# A minibinder for a halobacterial GNAT acetyltransferase

The binder covers a patch of helix, strand and loop on a GNAT family N-acetyltransferase from Halobacteria. A helix runs into an exposed hydrophobic stretch there, beside a loop rich in arginine.

Target sequence: MTGGAGRRIEVREAAGNDALDVRRVLDGALLEVPEELDERIRAGEVLVSTDDGAVTGALVLDGSRVEAVAVRPRRRGNGIGSELVAAAAERVDGPLAADFRPDVRPFYESLGFEVEEAENDGNGGTEGVDHLRGRLHQGLD

Starting design, a 71-residue minibinder: QRIFFDETYDYLKSNKKFQKLLDDGAELLAAKLVPDEENGGAWIFLKYRFDGDEWIVIRFPDGSNRFIPDR

Backbone model:
């Protein structure tokens, strides 16, 4: 089980003792750390990727929407971001959604998200910044 | 490209998230503008050490990112 191959990545819900590592991964990626992170972890809304117990990446859910996802740089190229997103998709009812700036669109499209360009009432706290919305449907064409 | 260097400096000084990251112990290793000849403008390349890793973030001066840390 504990071979040295890159297939040792495990994805699970974060536990309370993961909070510091989750914060560090999000901070390092220059992403916003959710308010009340400990409560989000207890609610099962935070996933982590681990390698031999060490946190390598994190994903935060807000309902069926990916609020944040980040992977430590030394661990990139091993599909960790894809595994985090896949695990999130398994945990939500219906399509998994993400809102993102256009420059990361290729990442989400490579995972199978279908990008929606309609600009309805997607006015979050980032008014005046272009955002796209993508949805990942299980079994998408 | 002196104008692009000034923009990189201004970006770094005005970016509250990055300034907070520096306050939390990050060490800036490199910052530079990379011209985007195809689309015009430039990207801001940031390399920094934080929490035992070397992070790389690329952003356009207009506030968009071309690459994200999670690939």
């Amino acid at each position: 089980m504990t071979g040295g191959a890159g297939r040792r990545i495990e994805v699970r819900e974060a536990a309370g003792n993961d909070a510091l590592d989750v914060r560090r991964v999000l901070d390092g990626a220059l992403l916003e750390v959710p308010e009340e992170l400990d409560e989000r972890i207890r609610a099962g809304e935070v996933l982590v990727s681990t390698d031999d117990g060490a946190v390598t990446g994190a994903l935060v859910l807000d309902g069926s929407r990916v609020e944040a996802v980040a992977v430590r740089p030394r661990r990139r190229g091993n599909g960790i971001g894809s595994e985090l997103v896949a695990a999130a998709a398994e945990r939500v009812d219906g399509p998994l959604a993400a809102d993102f700036r256009p420059d990361v669109r290729p990442f989400y499209e490579s995972l199978g998200f279908e990008v929606e360009e309609a600009e309805n009432d997607g006015n979050g706290g980032t008014e005046g910044v272009d955002h796209l919305r993508g949805r990942l449907h299980q079994g998408l064409d | 490209q002196r104008i692009f260097f000034d923009e990189t400096y201004d970006y770094l000084k005005s970016n509250k998230k990055f300034q907070k990251l520096l306050d939390d112990g990050a060490e800036l290793l490199a910052a530079k503008l990379v011209p985007d000849e195809e689309n015009g403008g430039a990207w801001i390349f940031l390399k920094y050490r934080f929490d035992g890793d070397e992070w790389i973030v690329i952003r356009f001066p207009d506030g968009s990112n071309r690459f994200i840390p999670d690939r």

All structures and binding effects here are computed, and none has been checked by experiment. Each round mutates the template, meaning the best design so far.

## The central sheet and its turn

Q: Is W43K/F50W predicted to enhance affinity, leave it alone or reduce it?

A: Enhance it, and this design becomes the template. On the binder's second strand, Trp50 lies against the target's Arg24, Asp27 and Gly28 as phenylalanine did, perhaps covering that helix more fully. Position 43 makes no steady contact before or after. The binder's Asp24 also stops crowding the like-charged target Asp27. Neither mutation can claim the gain alone.

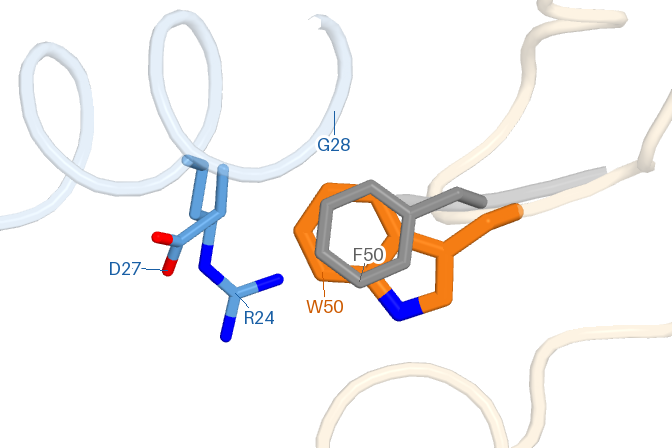
F50W beside the target's Arg24, Asp27 and Gly28, with the old side chain gray, the new one orange and target residues blue. Only one of the repeated predictions is pictured each time, with dashes for its possible hydrogen bonds; the discussion ignores those that don't recur across predictions.

Q: Does D36V/D51V help or hurt predicted binding?

A: It hurts. The binder's Asp51, in the turn after the second strand, forms salt bridges with the target's Arg24 and Arg72 and a backbone hydrogen bond to Arg72. Valine keeps only the packing on Arg24, and the pose shifts. Position 36 has no steady contact either way, so the lost charge pairing is the likelier cause.

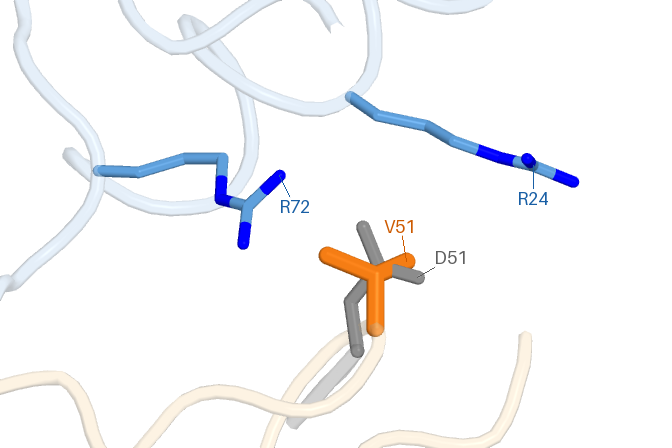
D51V with the target's Arg24 and Arg72.

Q: How does N39S/D53W compare with the template?

A: It probably falls far short, and no reliable pose emerges. In the template, the binder's Asp53 pairs with the target's Arg72 and Arg74, while its loop residue Asn39 rests on target Asp130. Putting a bulky, uncharged ring between those arginines is a plausible cause, though Ser39 may contribute.

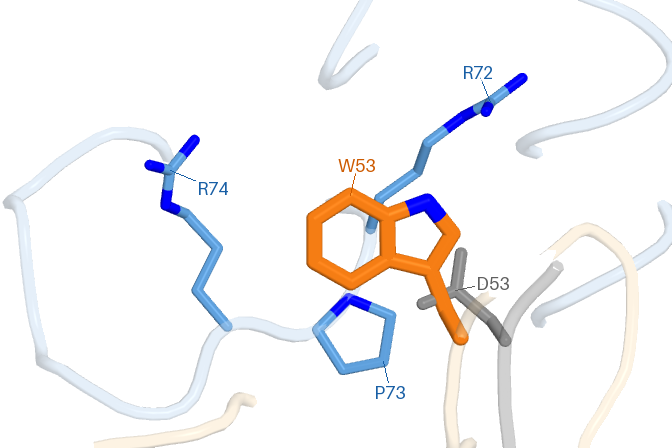
D53W with the target's Arg72, Pro73 and Arg74.

Q: True or false: D53E/W55Y strengthens predicted binding.

A: False; it weakens, and the binder's placement becomes uncertain. On the binder's third strand, Trp55 spans the target's Val25, Gly28, Ala29, Arg72 and Pro73. Tyrosine may fill that space less well, while glutamate extends the neighboring acid's reach.

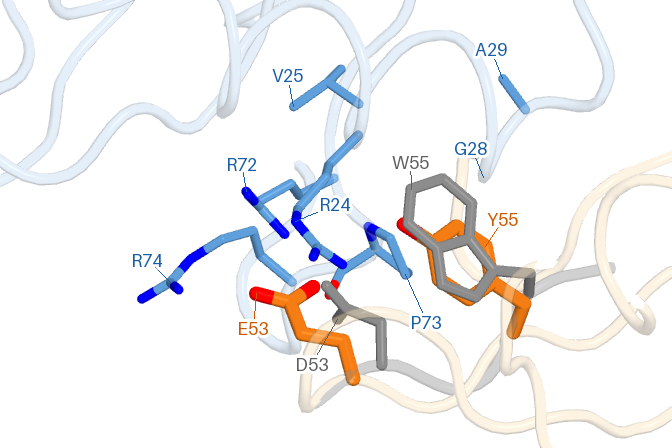
W55Y and D53E amid the target's Arg24, Val25, Gly28, Ala29 and Arg72 to Arg74.

## The helices and surrounding loops

Q: Is L21Q/D51T expected to be enhancing, neutral or detrimental?

A: Strongly detrimental, with no dependable pose. The binder's Leu21, on its second helix, normally leans on the target's Asp27. Glutamine makes that spot polar, and threonine removes the charge that binder Asp51 offers target Arg24 and Arg72. Both losses could matter.

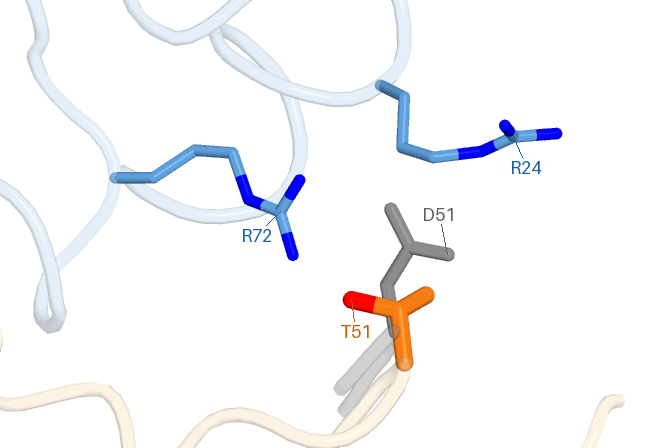
D51T with the target's Arg24 and Arg72.

Q: Does K17F/F60W help or hurt in the model?

A: Neither. The binder's Phe17 keeps lysine's contact with target Leu30 but gives up a salt bridge to Asp27 and a hydrogen bond to the Leu31 backbone. Binder Trp60 extends its packing from target Arg101 to Asp103, which also pairs with binder Lys43. Gains and losses may cancel.

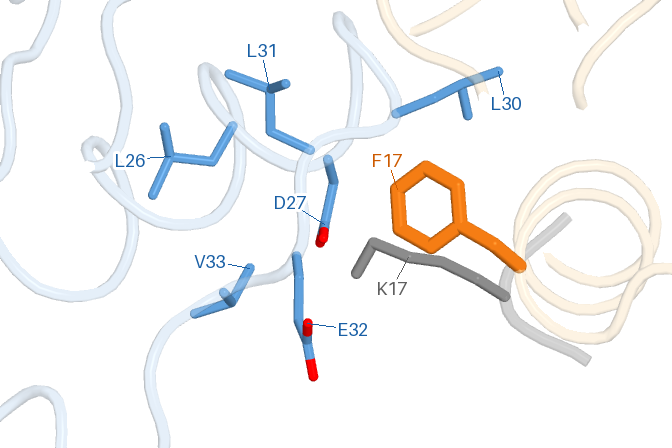
K17F near the target's Leu26, Asp27 and Leu30 to Val33.

Q: How does K13R/N39R measure up to the template?

A: It probably matches it. Position 13, on the binder's first helix, has no steady contact with either side chain. Binder Arg39 loses asparagine's contact with target Asp130 and sits near the like-charged Arg101. A flexible loop may absorb that repulsion.

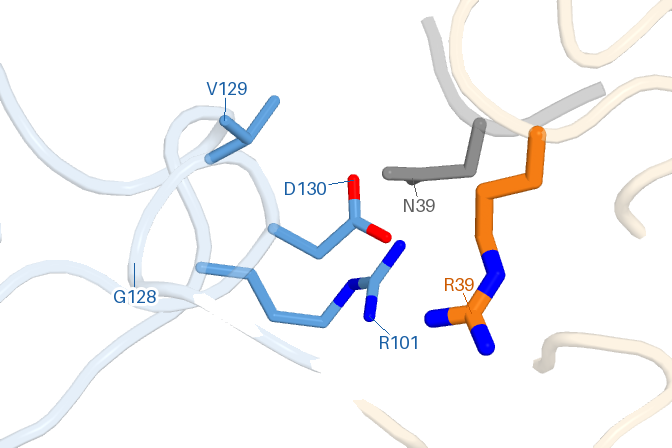
N39R near the target's Arg101, Gly128, Val129 and Asp130.

Q: True or false: G52Y/S64D improves modeled affinity.

A: False; it drops sharply, and no convincing pose remains. The binder's Gly52 only grazes target Arg74, but glycine permits turn shapes that tyrosine resists, so this change could displace the acids on either side. Binder Ser64, on the fourth strand, hydrogen-bonds to target Arg101, and its replacement may also matter.

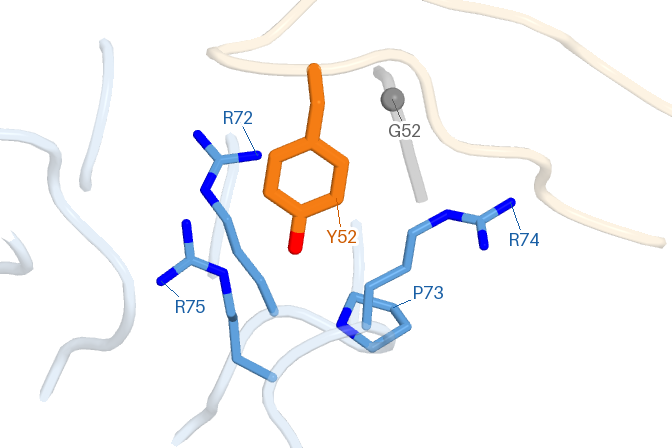
G52Y beside the target's Arg72, Pro73, Arg74 and Arg75.

Q: What is the predicted effect of F18Y/D53E: enhancing, neutral or detrimental?

A: Detrimental. The binder's Glu53 keeps the salt bridge to target Arg72 and the hydrogen bond to the Arg74 backbone, but loses the Arg74 salt bridge. Binder Tyr18 touches target Leu30 as phenylalanine does, while adding a hydroxyl near a greasy contact. Either could outweigh new contacts elsewhere, including one from binder Asp36 to target Arg101.

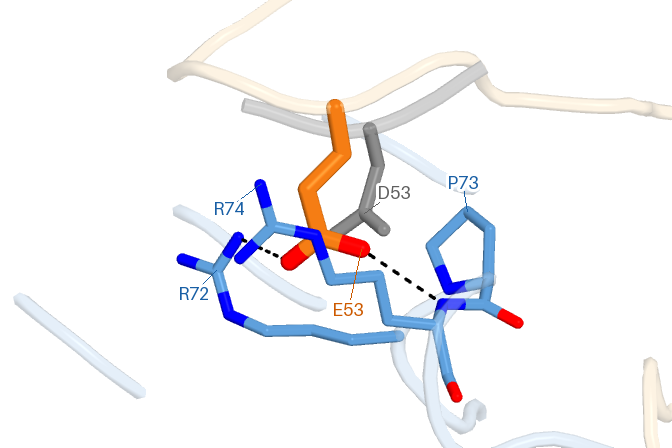
D53E with the target's Arg72, Pro73 and Arg74.

Q: Is L21F/E54F expected to help or hurt binding?

A: It hurts badly, leaving the pose unresolved. The binder's Glu54 hardly reaches target Pro73, whereas its Leu21 sits against target Asp27. A rigid ring at 21 may disturb how the binder's helix fits, though no contacts are available to confirm it.

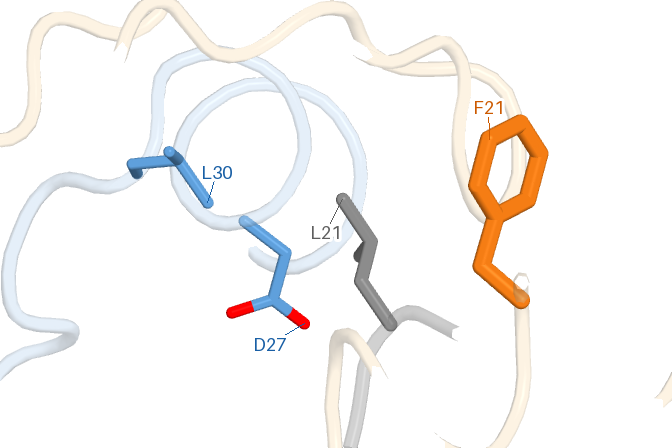
L21F laid onto the template's pose, with the target's Asp27 and Leu30.

Q: Where does F18E/E54Q stand against the template?

A: Probably far below it, without a trustworthy pose. The binder's Phe18 packs against target Leu30, and glutamate would put a charge beside that hydrophobic side chain. This seems more damaging than neutralizing binder Glu54, at the edge of target Pro73.

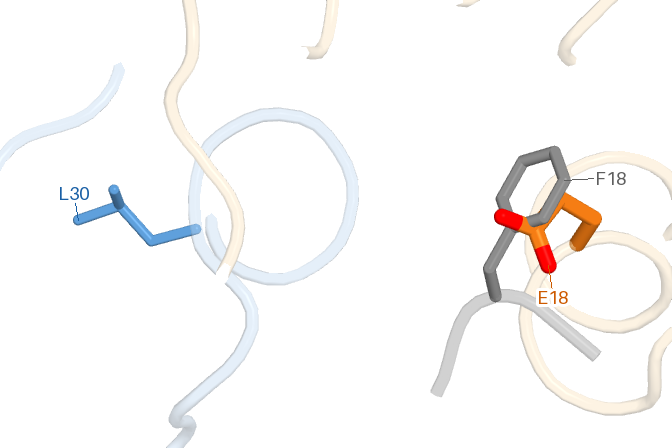
F18E with the target's Leu30.

## Across the strands

Q: True or false: D51Q/N65E is predicted to tighten binding.

A: False; binding weakens and the pose is uncertain. Glutamine at binder position 51 can hydrogen-bond but cannot form salt bridges with target Arg24 and Arg72. Binder Asn65 only brushes target Arg101. Valine, threonine and glutamine at 51 all accompany setbacks, which points to the missing charge.

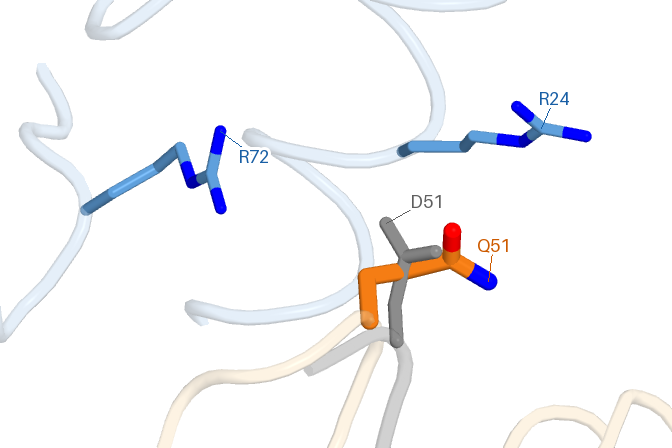
D51Q with the target's Arg24 and Arg72.

Q: Is D36E/F60M enhancing, neutral or detrimental in the model?

A: Neutral, although the pose moves. The binder's Met60 lies on target Arg101 just as phenylalanine does, and neither acid at binder position 36 makes steady contact. The arginine's long side chain appears to accept various nonpolar partners.

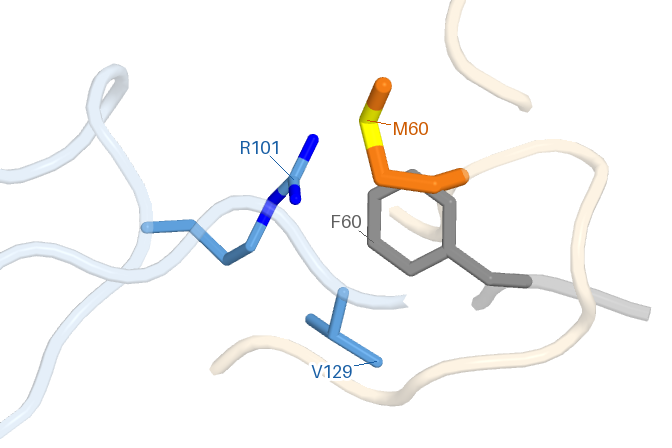
F60M near the target's Arg101 and Val129.

Q: Does L46E/V57N help or hurt the expected affinity?

A: It hurts greatly, and the binder finds no reliable placement. Its Val57 covers the target's Ala29 and Leu30, with its Leu46 at the fringe of Leu30. Polar replacements probably spoil this hydrophobic patch and may also unsettle the binder's sheet.

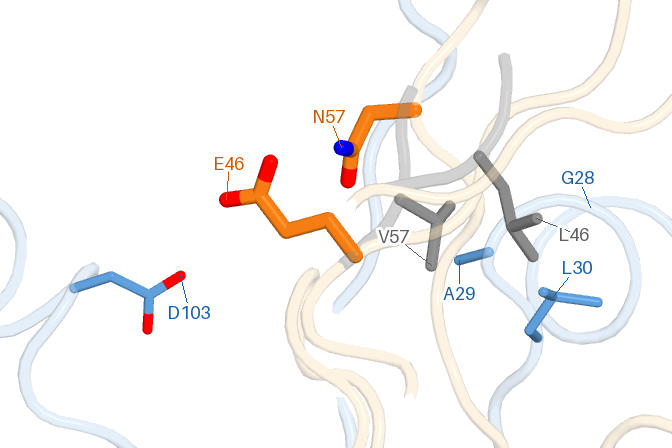
V57N and L46E laid onto the template's pose, with the target's Gly28, Ala29, Leu30 and Asp103.

Q: How does E54Y/S64Q fare against the template?

A: It probably comes out level, in a shifted pose. Binder Tyr54 still only skims target Pro73, and binder Gln64 loses serine's hydrogen bonds to target Arg101. Both positions seem forgiving, which casts more suspicion on their earlier partners G52Y, L21F and F18E.

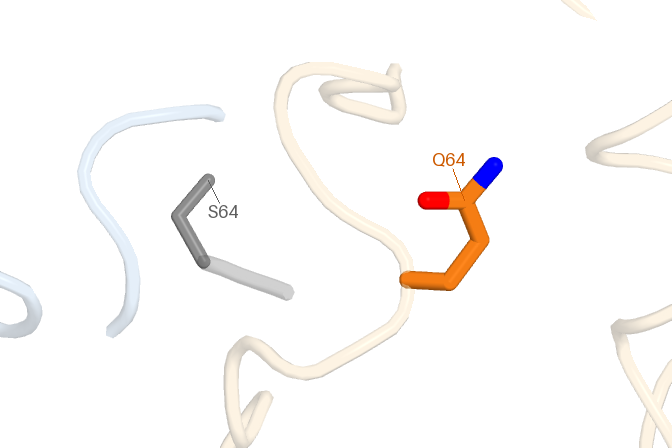
S64Q with the old binder laid onto the new pose, where no target residue is close enough to draw.

Q: True or false: V57W/D62L strengthens computed binding.

A: False; it is essentially unchanged. Binder Trp57 keeps valine's contact with target Leu30 but loses Ala29 as the pose shifts. Binder loop position 62 has no steady contact in either form. Position 57 may need hydrophobic character more than a particular size.

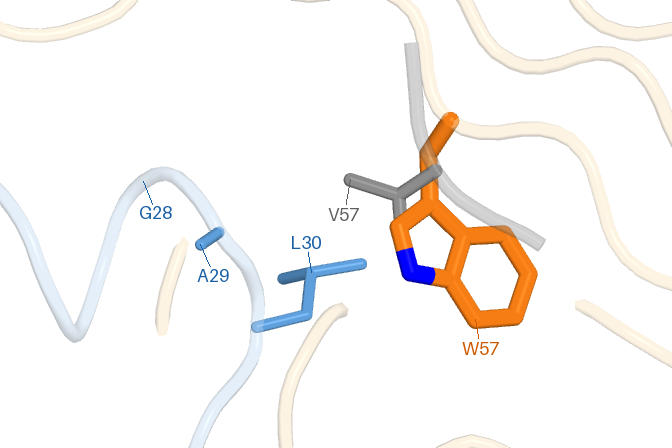
V57W beside the target's Gly28, Ala29 and Leu30.

Q: Is the predicted effect of D53E/R59L enhancing, neutral or detrimental?

A: Neutral. Binder Glu53 again pairs with target Arg72 and loses the Arg74 salt bridge. Binder Arg59 packs on target Leu30 and hydrogen-bonds to its backbone, whereas leucine scarcely reaches it. Glutamate at 53 can therefore be tolerated. W55Y and F18Y may explain the earlier setbacks, unless Leu59 compensates here.

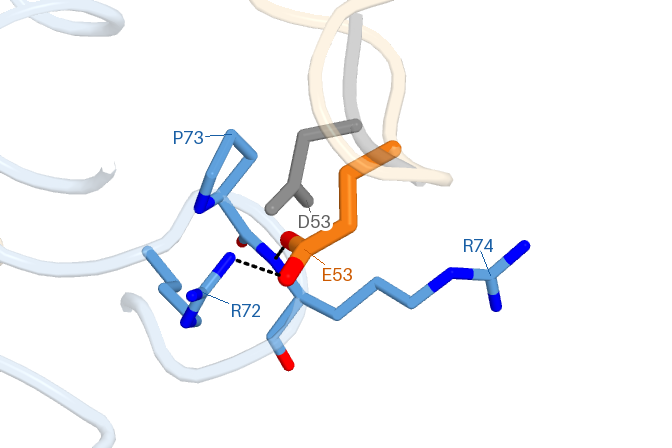
D53E alongside the target's Arg72, Pro73 and Arg74.

Q: Does E38P/R59F help or hurt predicted binding?

A: It helps greatly, and this design becomes the template. Binder Phe59 packs on target Leu30 without arginine's charge or hydrogen bond, and its ring may cover a surface that leucine hardly reaches. Binder Pro38 drops glutamate's faint contact with target Pro102 and may stiffen its loop.

Elsewhere, binder Lys17 trades its contacts with target Asp27 and Leu31 for a hydrogen bond to the Leu30 backbone. Binder Lys43 and Ile58 both engage target Asp103. The gain belongs to the two mutations together.

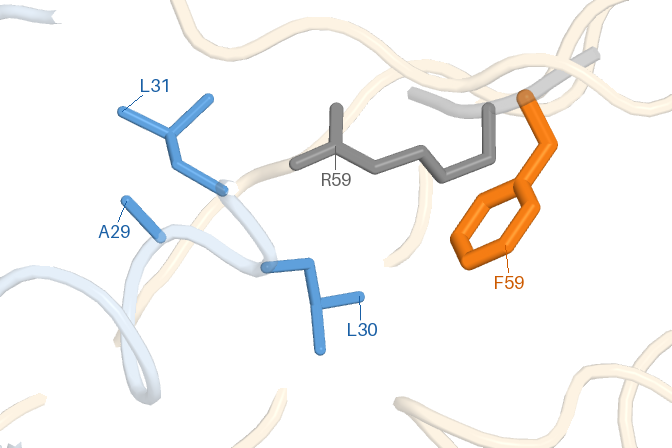
R59F beside the target's Ala29, Leu30 and Leu31.

## What this target wants

The best design carries W43K/F50W and E38P/R59F. It is predicted to bind far better than the starting design, with a confidently modeled interface.

Final sequence: QRIFFDETYDYLKSNKKFQKLLDDGAELLAAKLVPDEPNGGAKIFLKYRWDGDEWIVIFFPDGSNRFIPDR

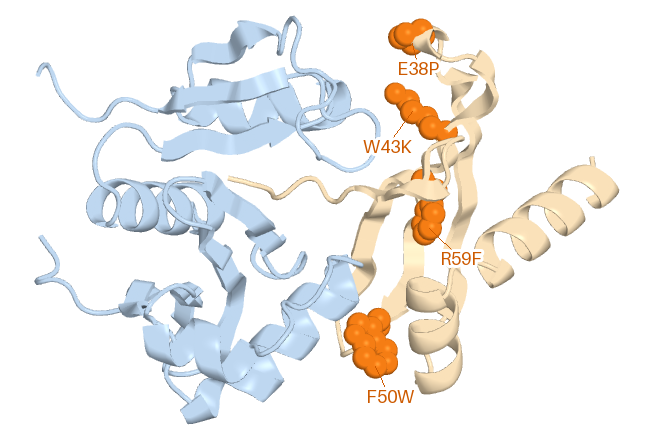
The whole final complex, with the target pale blue, the binder pale orange and side chains that differ from the start as orange spheres.

The predictions favor a hydrophobic cradle around the target's Leu30, formed by the binder's Phe18, Leu21, Tyr48, Val57 and Phe59. They also favor broad rings, binder Trp50 and Trp55, over the target helix at Gly28.

The target's Arg24, Arg72 and Arg74 are best met by an acidic turn: binder Asp51, a flexible Gly52, and Asp53, where glutamate is sometimes tolerated. Toward the edge, binder Lys43 complements target Asp103, and a nonpolar residue at binder position 60 rests on target Arg101. Binder positions 13, 36, 54 and 64 appear more permissive.

Because the mutations come in pairs, these preferences remain inferences. The predictions argue against removing the turn's negative charges, replacing its glycine with a bulky residue, swapping Leu21 for a ring, or putting polar side chains in the cradle around the target's Leu30.